# Minibinder design review: ethanolamine ammonia-lyase small subunit

The target is the bacterial ethanolamine ammonia-lyase small subunit.

Target sequence: MSAINDDAAGPLLPSDPGDRSVVARDPWQSLRQYTAARIALGRSGSSLPTREVLDFGLAHAQARDAVHLPLDVAALQSQLQADGWDVIALTSRAADRAAYLARPDWGRRLHDDALPLLDAARSATAPRIDADDVAFDVAFVVSDGLSSTAVQCHAAPLLQALRPLMADLRIAPIVIATQARVALSDEVGQRLQARIAVSLIGERPGLSSPDSLGAYLTYAPRVGNTDEVRNCISNIRPQGLVLTQAAQQIAALLRAALQAQRSGVALRFDPSTIAAIRSDS

Starting binder sequence: SEEEKFEEFFAELIQLLKELIDLAESGASEEEIKAKLKEVLSNVHNYFEERGNQEELQIYLTAVYIYLGRYPPFQNLPYERIMNFYEREVKNQ

Computed backbone of the complex, before any changes:
């Protein structure tokens, strides 16, 4: 009776060279084999629709790849700097990908080491004393999210397309935030004293085209904000919402939010999406 | 067995996803769509939370999002909106 230690529920593989050899530990892999056998035998999938099973299997593989592919921060920072942006790289309170996945609340808040960086940027680049106590009109936070590939490929071109549309605005240094969720941009924007925070974050990993960005805009960013105060533009990629069109929409949204001094449900242009799923309530 | 439990979980997930898409394509009310989405996300949550597997939980939640994005009613649903719905309506219940 050697091993009754069933508490070792870690399905993790013990050996690095054997990772590929233990494919059967992926529960989805077993179901793919089951589905393929039913198709080969010509049996009706009356209890399990075959197409939907295969399509979900693809989505699952894409999700797994996206969750584990890291953002190359050094490369993105170098690209943005070559494009003429000042850049701050920082992280959330989630120390690594495992913490990011397990603790969403940690991905929503800045690591303490980020605070002096933001304070220095505000002091060094802010204009003279402002009656509104505002240092910047907009702060962009570029985050890995679900698709580091989307950020790696599209963030810099999108910001370049936005730049001429914001020539009259005071733009904070671009923040690259790793292990970060959208709400982290509220703390960044608040600390920078920005009127608006825009989170550019990877979403929609690998549908059938390159991954896409989402842009989440919040007027008066502050810790504690919820999704109801954000506007979102999604599906930003060359074969979705084209980057130049996305830049035009983001700029229009920025100006509408600045003029109305609000964002989110209080600033709706087109409520025709599935509103019931959005952060109502 | 664990294999049988996974097969039951997965069969239910696929059926719930089909029902959700059918509701949305048929023009069902927002309340009906939210209720079905909650069933989908609860199915995923309960299976992986019971097993303490936070990484697979996140991967499956993300897979649901990607899968739904294949269908026009969900094509422009922002990821953060669906994840906040999950946290509010499923995880924190």
């Amino acid at each position: 009776m050697s091993a009754i230690n069933d508490d070792a529920a870690g399905p993790l593989l013990p050996s690095d060279p054997g990772d590929r050899s233990v494919v059967a530990r992926d529960p989805w892999q077993s179901l793919r084999q089951y589905t393929a056998a039913r198709i080969a035998l010509g049996r009706s999938g009356s209890s399990l629709p075959t197409r939907e099973v295969l399509d979900f299997g693809l989505a699952h593989a894409q999700a797994r790849d996206a969750v584990h592919l890291p953002l190359d921060v050094a490369a993105l920072q170098s690209q943005l700097q070559a494009d003429g942006w000042d850049v701050i790289a920082l992280t959330s309170r989630a120390a690594d990908r495992a913490a990011y996945l397990a603790r969403p609340d940690w991905g929503r808040r800045l690591h303490d080491d980020a605070l002096p960086l933001l304070d220095a940027a505000r002091s060094a680049t802010a204009p003279r004393i402002d009656a509104d106590d505002v240092a910047f009109d907009v702060a962009f936070v570029v985050s890995d999210g679900l698709s580091s590939t989307a950020v790696q490929c599209h963030a810099a071109p999108l910001l370049q397309a936005l730049r001429p549309l914001m020539a009259d605005l005071r733009i904070a240094p671009i923040v690259i935030a790793t292990q970060a969720r959208v709400a982290l941009s509220d703390e960044v924007g608040q600390r920078l004293q920005a009127r608006i925070a825009v989170s550019l974050i990877g979403e929609r990993p690998g549908l059938s085209s390159p991954d896409s960005l989402g842009a989440y805009l919040t007027y008066a960013p502050r810790v504690g904000n919820t999704d109801e105060v954000r506007n979102c533009i999604s599906n930003i990629r060359p074969q979705g919402l084209v980057l130049t069109q996305a830049a035009q929409q983001i700029a229009a949204l920025l100006r509408a939010a600045l003029q109305a001094q609000r964002s989110g449900v209080a600033l709706r242009f087109d409520p025709s999406t599935i509103a019931a799923i959005r952060s109502d309530s | 067995s664990e294999e049988e439990k996974f097969e039951e979980f997965f069969a239910e997930l696929i059926q719930l996803l089909k029902e959700l898409i059918d509701l949305a394509e048929s023009g069902a009310s927002e309340e009906e769509i939210k209720a079905k989405l909650k069933e989908v996300l609860s199915n995923v949550h309960n299976y992986f939370e019971e097993r303490g597997n936070q990484e697979e939980l996140q991967i499956y939640l993300t897979a649901v999002y990607i899968y739904l994005g294949r269908y026009p009613p969900f094509q422009n649903l922002p990821y953060e909106r669906i994840m906040n719905f999950y946290e509010r309506e499923v995880k924190n219940q």

All structures and outcomes are computed predictions, untested by experiment.

## 1. A11Y, Y79L, E89H

Binder A11 touches target L48, while Y79 contacts target L146 and makes a backbone hydrogen bond with E203. Binder E89 has no steady partner.

The edits are predicted to be tolerated, without gain, so the start remains the parent sequence. Y11 still meets target L48, L79 retains L146 but loses the hydrogen bond, and H89 hydrogen-bonds to target D6. Gains and losses may cancel.

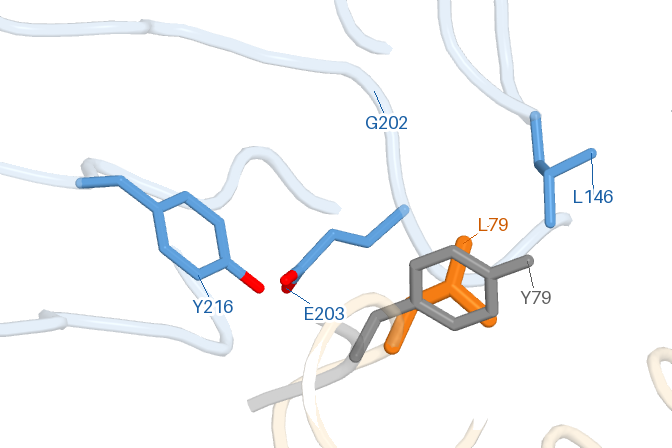
Y79L near target L146 and E203, with the old side chain gray, the new one orange and target residues blue. In every panel, a dashed line is a polar contact in that particular model; the description keeps to bonds found in a majority of the models.

## 2. F6V, E56R, Y65F

Binder F6 lies against target P27, W28 and L31, E56 pairs with target R64, and Y65 touches target R204.

Predicted affinity holds about level, and the parent sequence stays. V6 trades target W28 for S30 and Y34, R56 pairs with target D26, and F65 adds target L146. The shifted binder seems to find substitute partners.

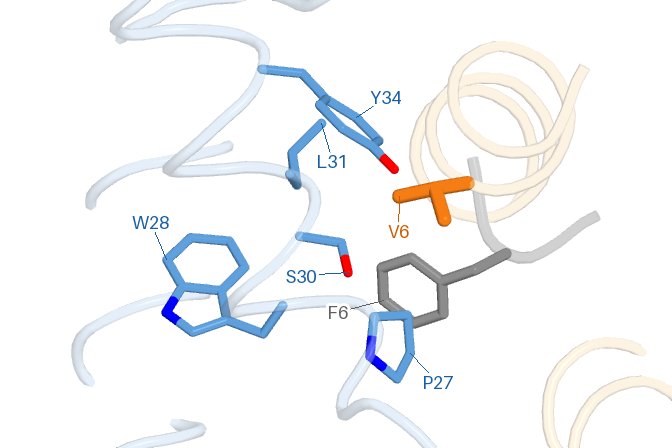
F6V beside target P27, W28, L31 and Y34.

## 3. E7V, Y65W, Y67K

Binder E7 grazes target L31. On binder helix 3, Y65 meets target R204, and Y67 rests against target D55 and F56.

Predicted affinity falls, and the variant is dropped. V7 reaches target Y34, W65 spreads over target L146 and E203 through P205, and K67 forms salt bridges with target E52 and D55. These gains do not explain the decline, though binder I14 does lose target V53.

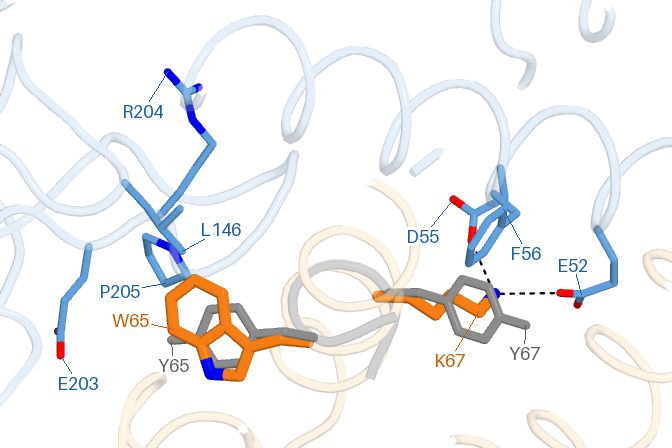
Y67K and Y65W with target E52, D55, F56 and R204.

## 4. A11L, A63W, G69Y

Binder A11 contacts target L48, binder A63 sits against target F56 and H60, and G69 skims target R204.

This combination is predicted to be severely damaging and is discarded. L11 adds target S47 and Y69 reaches target L207, but W63 touches only target A59. Binder L13 and L17 also lose target F56, suggesting that tryptophan wedges the helices apart.

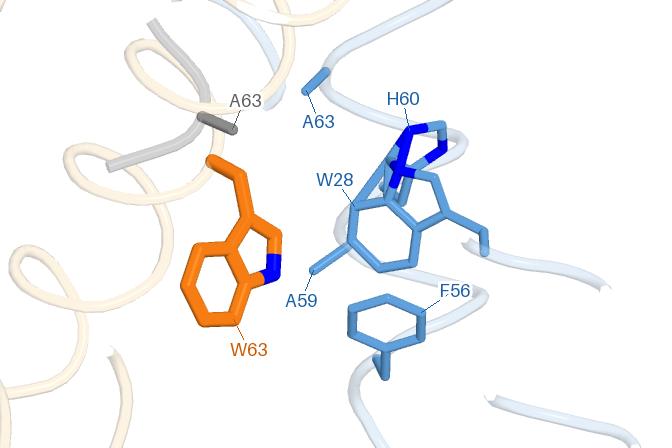
A63W among target F56, A59 and H60.

## 5. K18I, Y65I

K18, on binder helix 1, only brushes target P49, and binder Y65 leans on target R204.

Predicted affinity rises, making this variant the parent sequence. I18 settles against target P49 and E52, while I65 has little contact with R204, which gains a backbone hydrogen bond with binder L77. Nonpolar packing against the proline plausibly helps, but neither edit is tested alone.

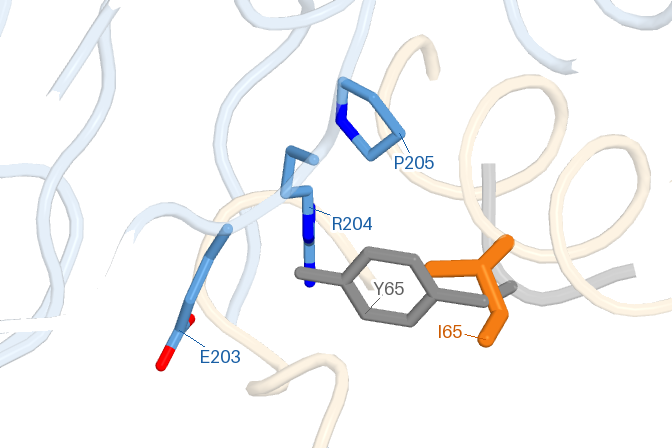
Y65I beside target E203, R204 and P205.

## 6. I18Y, E56D, L77Q

Binder I18 contacts target P49 and E52, E56 pairs with target R64, and L77 has its backbone bond with target R204.

The predicted effect is strongly negative, so the parent sequence stands. Y18 moves to target L48, D56 keeps the salt bridge, and Q77 disengages. Binder F74 and N76 lose backbone hydrogen bonds with target R204 and S234, so a displaced binder loop may be responsible.

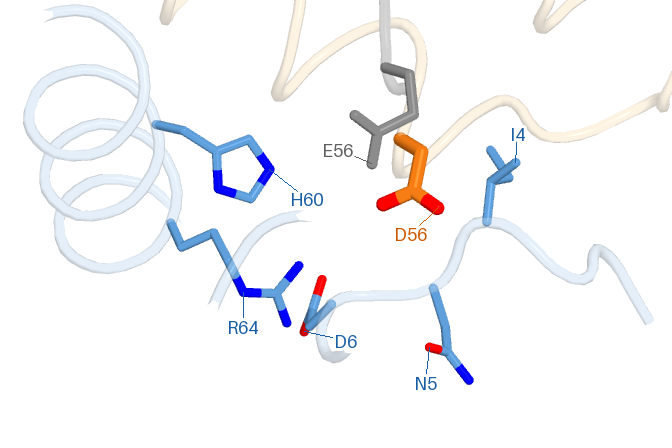
E56D near target H60 and R64.

## 7. Y67F, N84D

Binder Y67 lies against target D55 and F56, and N84, on binder helix 4, hydrogen-bonds to target D227.

The pair is predicted to be harmful and is not kept. F67 preserves its neighbors and adds target E52. D84 replaces the hydrogen bond with a negative charge beside target D227, making repulsion the likelier cause.

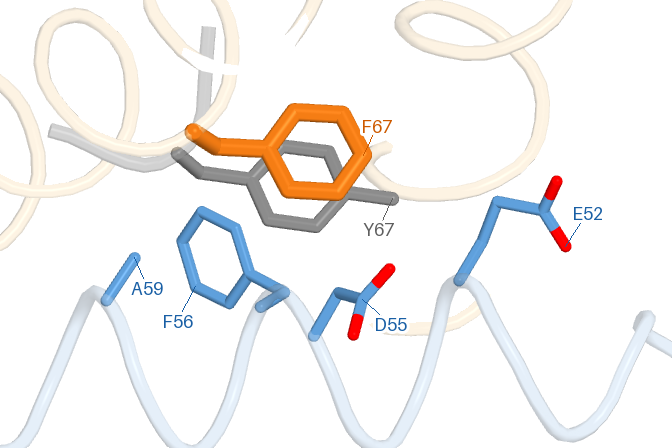
Y67F against target E52, D55 and F56.

## 8. V64M, F74Y, E87M

Binder V64 touches target F56, F74 makes a backbone hydrogen bond with target R204, and E87 forms salt bridges with target R108 and R181.

Predicted affinity decreases, leaving the parent sequence unchanged. M64 and M87 make only glancing contact, and Y74 has no steady partner. Lost charge pairing and lost backbone bonds along the binder loop could both contribute.

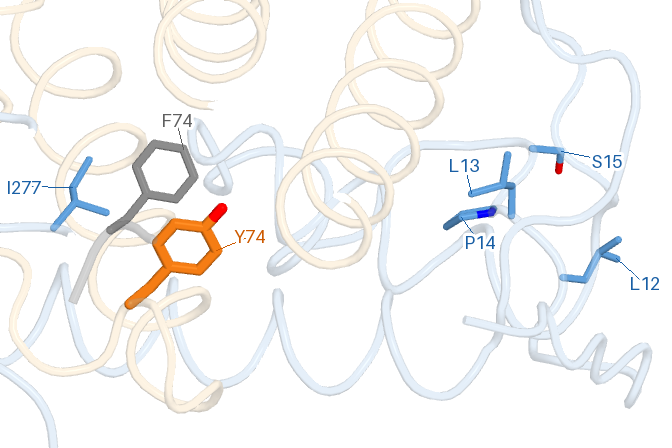
F74Y with target L12, P14 and I277.

## 9. E55Y, T62I, I65H

Along binder helix 3, E55 hydrogen-bonds to target H68 and touches L101, T62 meets target A63 and L146, and I65 grazes target R204.

The edits are predicted to be advantageous and enter the parent sequence. Y55 keeps the hydrogen bond while resting against target H68 and L101. I62 offers the same nonpolar neighbors a more hydrophobic surface, and H65 hydrogen-bonds to target R204. Any of these could help.

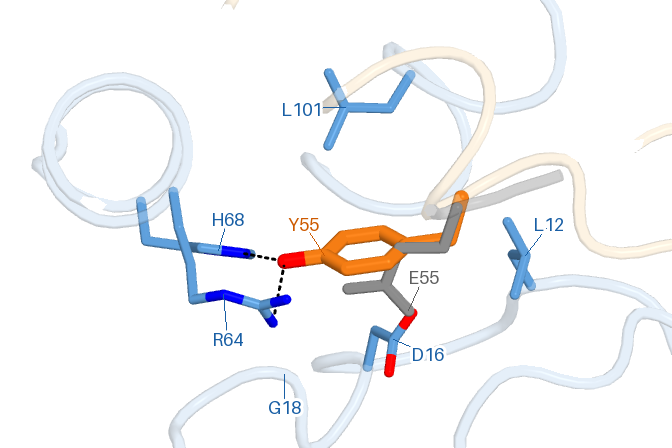
E55Y near target R64, H68 and L101.

## 10. Y55E, I62T

This variant reverts binder Y55, which contacts target H68 and L101, and binder I62, which contacts target A63 and L146. Binder H65 stays.

Predicted affinity falls, so Y55 and I62 are retained. E55 still bonds to target H68 but loses the packing, while T62 keeps the same neighbors. At least one of the larger side chains therefore appears useful, probably by burying nonpolar surface.

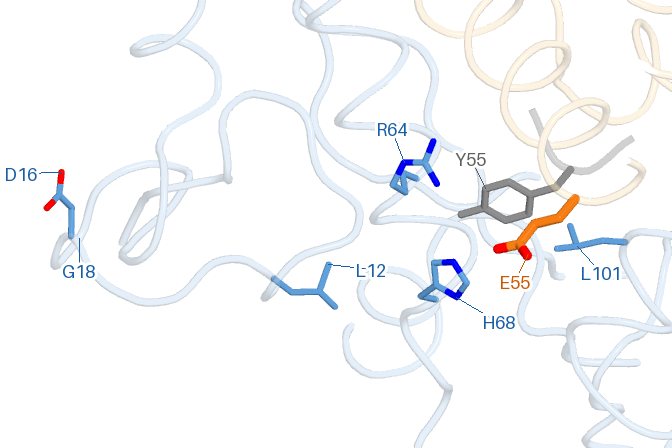
Y55E near target R64, H68 and L101.

## 11. A11S, Y67H, Y79I

Binder A11 touches target L48, Y67 meets target D55 and F56, and Y79 contacts target L146.

The predicted effect is positive, and this becomes the parent sequence. S11 hydrogen-bonds to target R43, and H67 keeps tyrosine's partners. I79 nestles among target L146, E203 and P205, with a backbone-to-backbone hydrogen bond to E203. A closer fit to this target loop may help, although the edits' shares are unresolved.

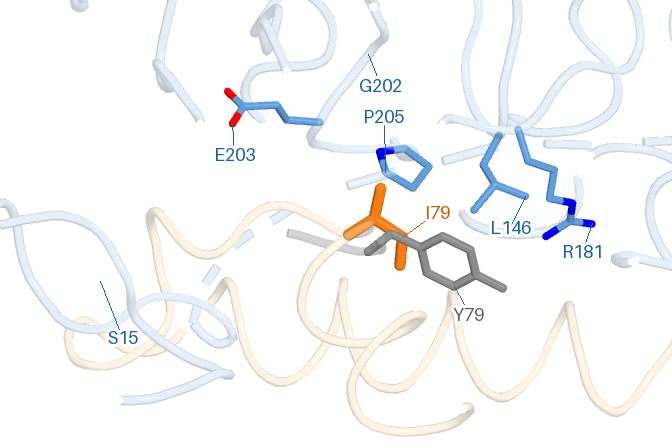
Y79I among target L146, E203 and P205.

## 12. L77P, I79M, R81E

Binder I79 engages target L146, E203 and P205, whereas L77 and R81 only brush target R204 and C232, respectively.

Predicted affinity falls sharply, and the edits are set aside. M79 retains only target L146 and loses the backbone bond, P77 stays marginal, and E81 has no steady contact. Flexible methionine may fit poorly, or proline may distort the preceding loop.

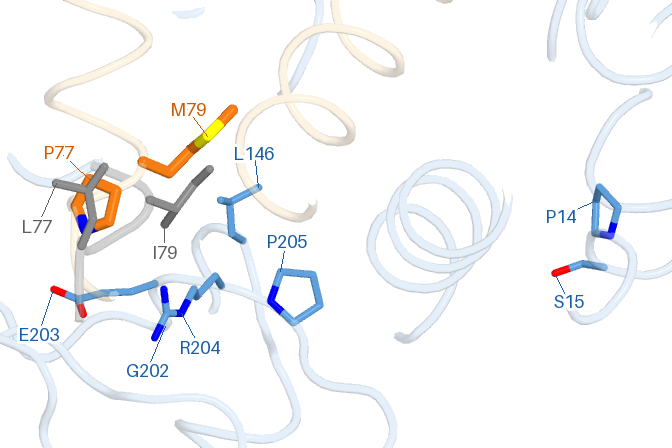
I79M and L77P with target L146, E203, R204 and P205.

## 13. Y60H, A63H

Binder Y60 and A63 both lie against target F56 and H60, and the alanine also meets target A59.

Together the edits are predicted to be very harmful, and neither is kept. Binder H60 loses target F56, and binder H63 loses target A59. As in variant 4, crowding at binder position 63 is plausible, though removing the tyrosine may also matter.

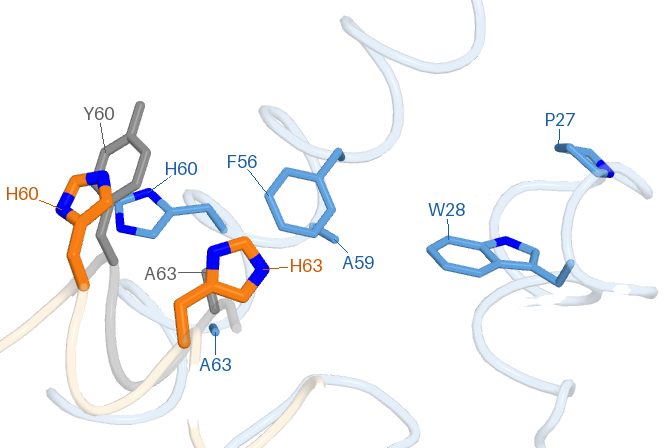
A63H and Y60H facing target F56, A59 and H60.

## 14. F10Y, R70V

Binder F10 sits among target W28, L31, I39, V53 and F56. Binder R70 forms a salt bridge with target D55, close to the like-charged R51.

Predicted affinity decreases greatly, so the parent sequence stands. Y10 keeps only target L31 and F56, and V70 loses steady contact. A hydroxyl probably suits this hydrophobic pocket poorly, and the missing salt bridge may add to the cost.

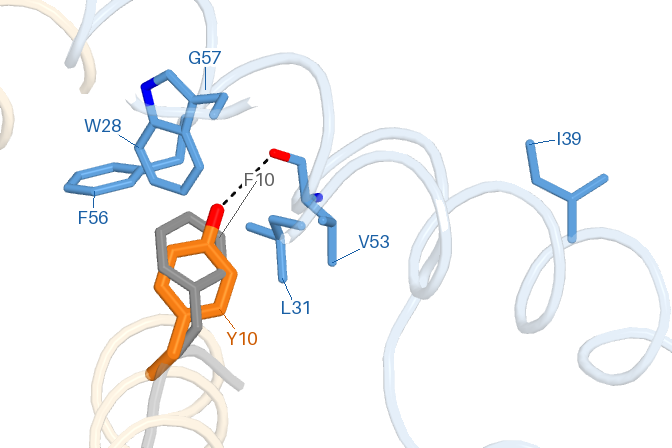
F10Y among target W28, L31, I39, V53 and F56.

## What the predictions favor

Variant 11 is the best overall, with a confidently modelled interface and far better predicted binding than the start. It carries A11S, K18I, E55Y, T62I, Y65H, Y67H and Y79I.

Final binder sequence: SEEEKFEEFFSELIQLLIELIDLAESGASEEEIKAKLKEVLSNVHNYFEERGNQYELQIYLIAVHIHLGRYPPFQNLPIERIMNFYEREVKNQ

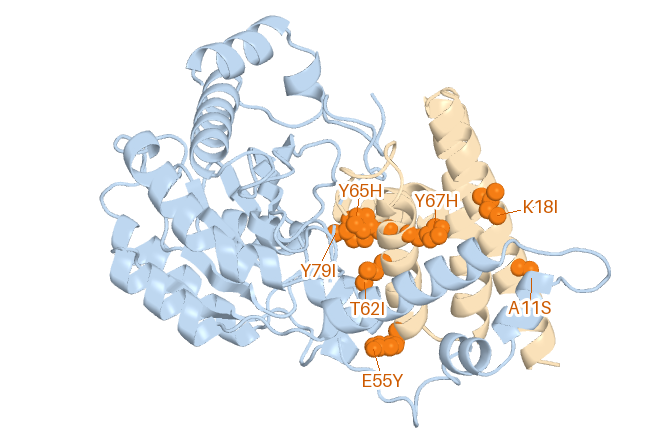
The final complex, with the target pale blue, the binder pale orange and side chains that differ from the start as orange spheres.

Because edits come in groups, preferences at single positions are inferences. The predictions favor a largely hydrophobic face around target F56, built from binder F10, L13, I14, L17, Y60, V64 and a small A63. Branched nonpolar side chains suit binder position 18, against target P49, and positions 62 and 79, against target L146. Tyrosine at binder position 55 offers target H68 both packing and a hydrogen bond.

Around this core, they favor complementary polar pairs: binder S11 with target R43, R70 with target D55, and E87 with target R108. Backbone hydrogen bonds from binder Q75 and I79 hold target R204 and E203.

They disfavor bulk at binder position 63, a hydroxyl on the ring at position 10, an acid beside target D227, and edits that pull binder residues 74 to 79 away from the target.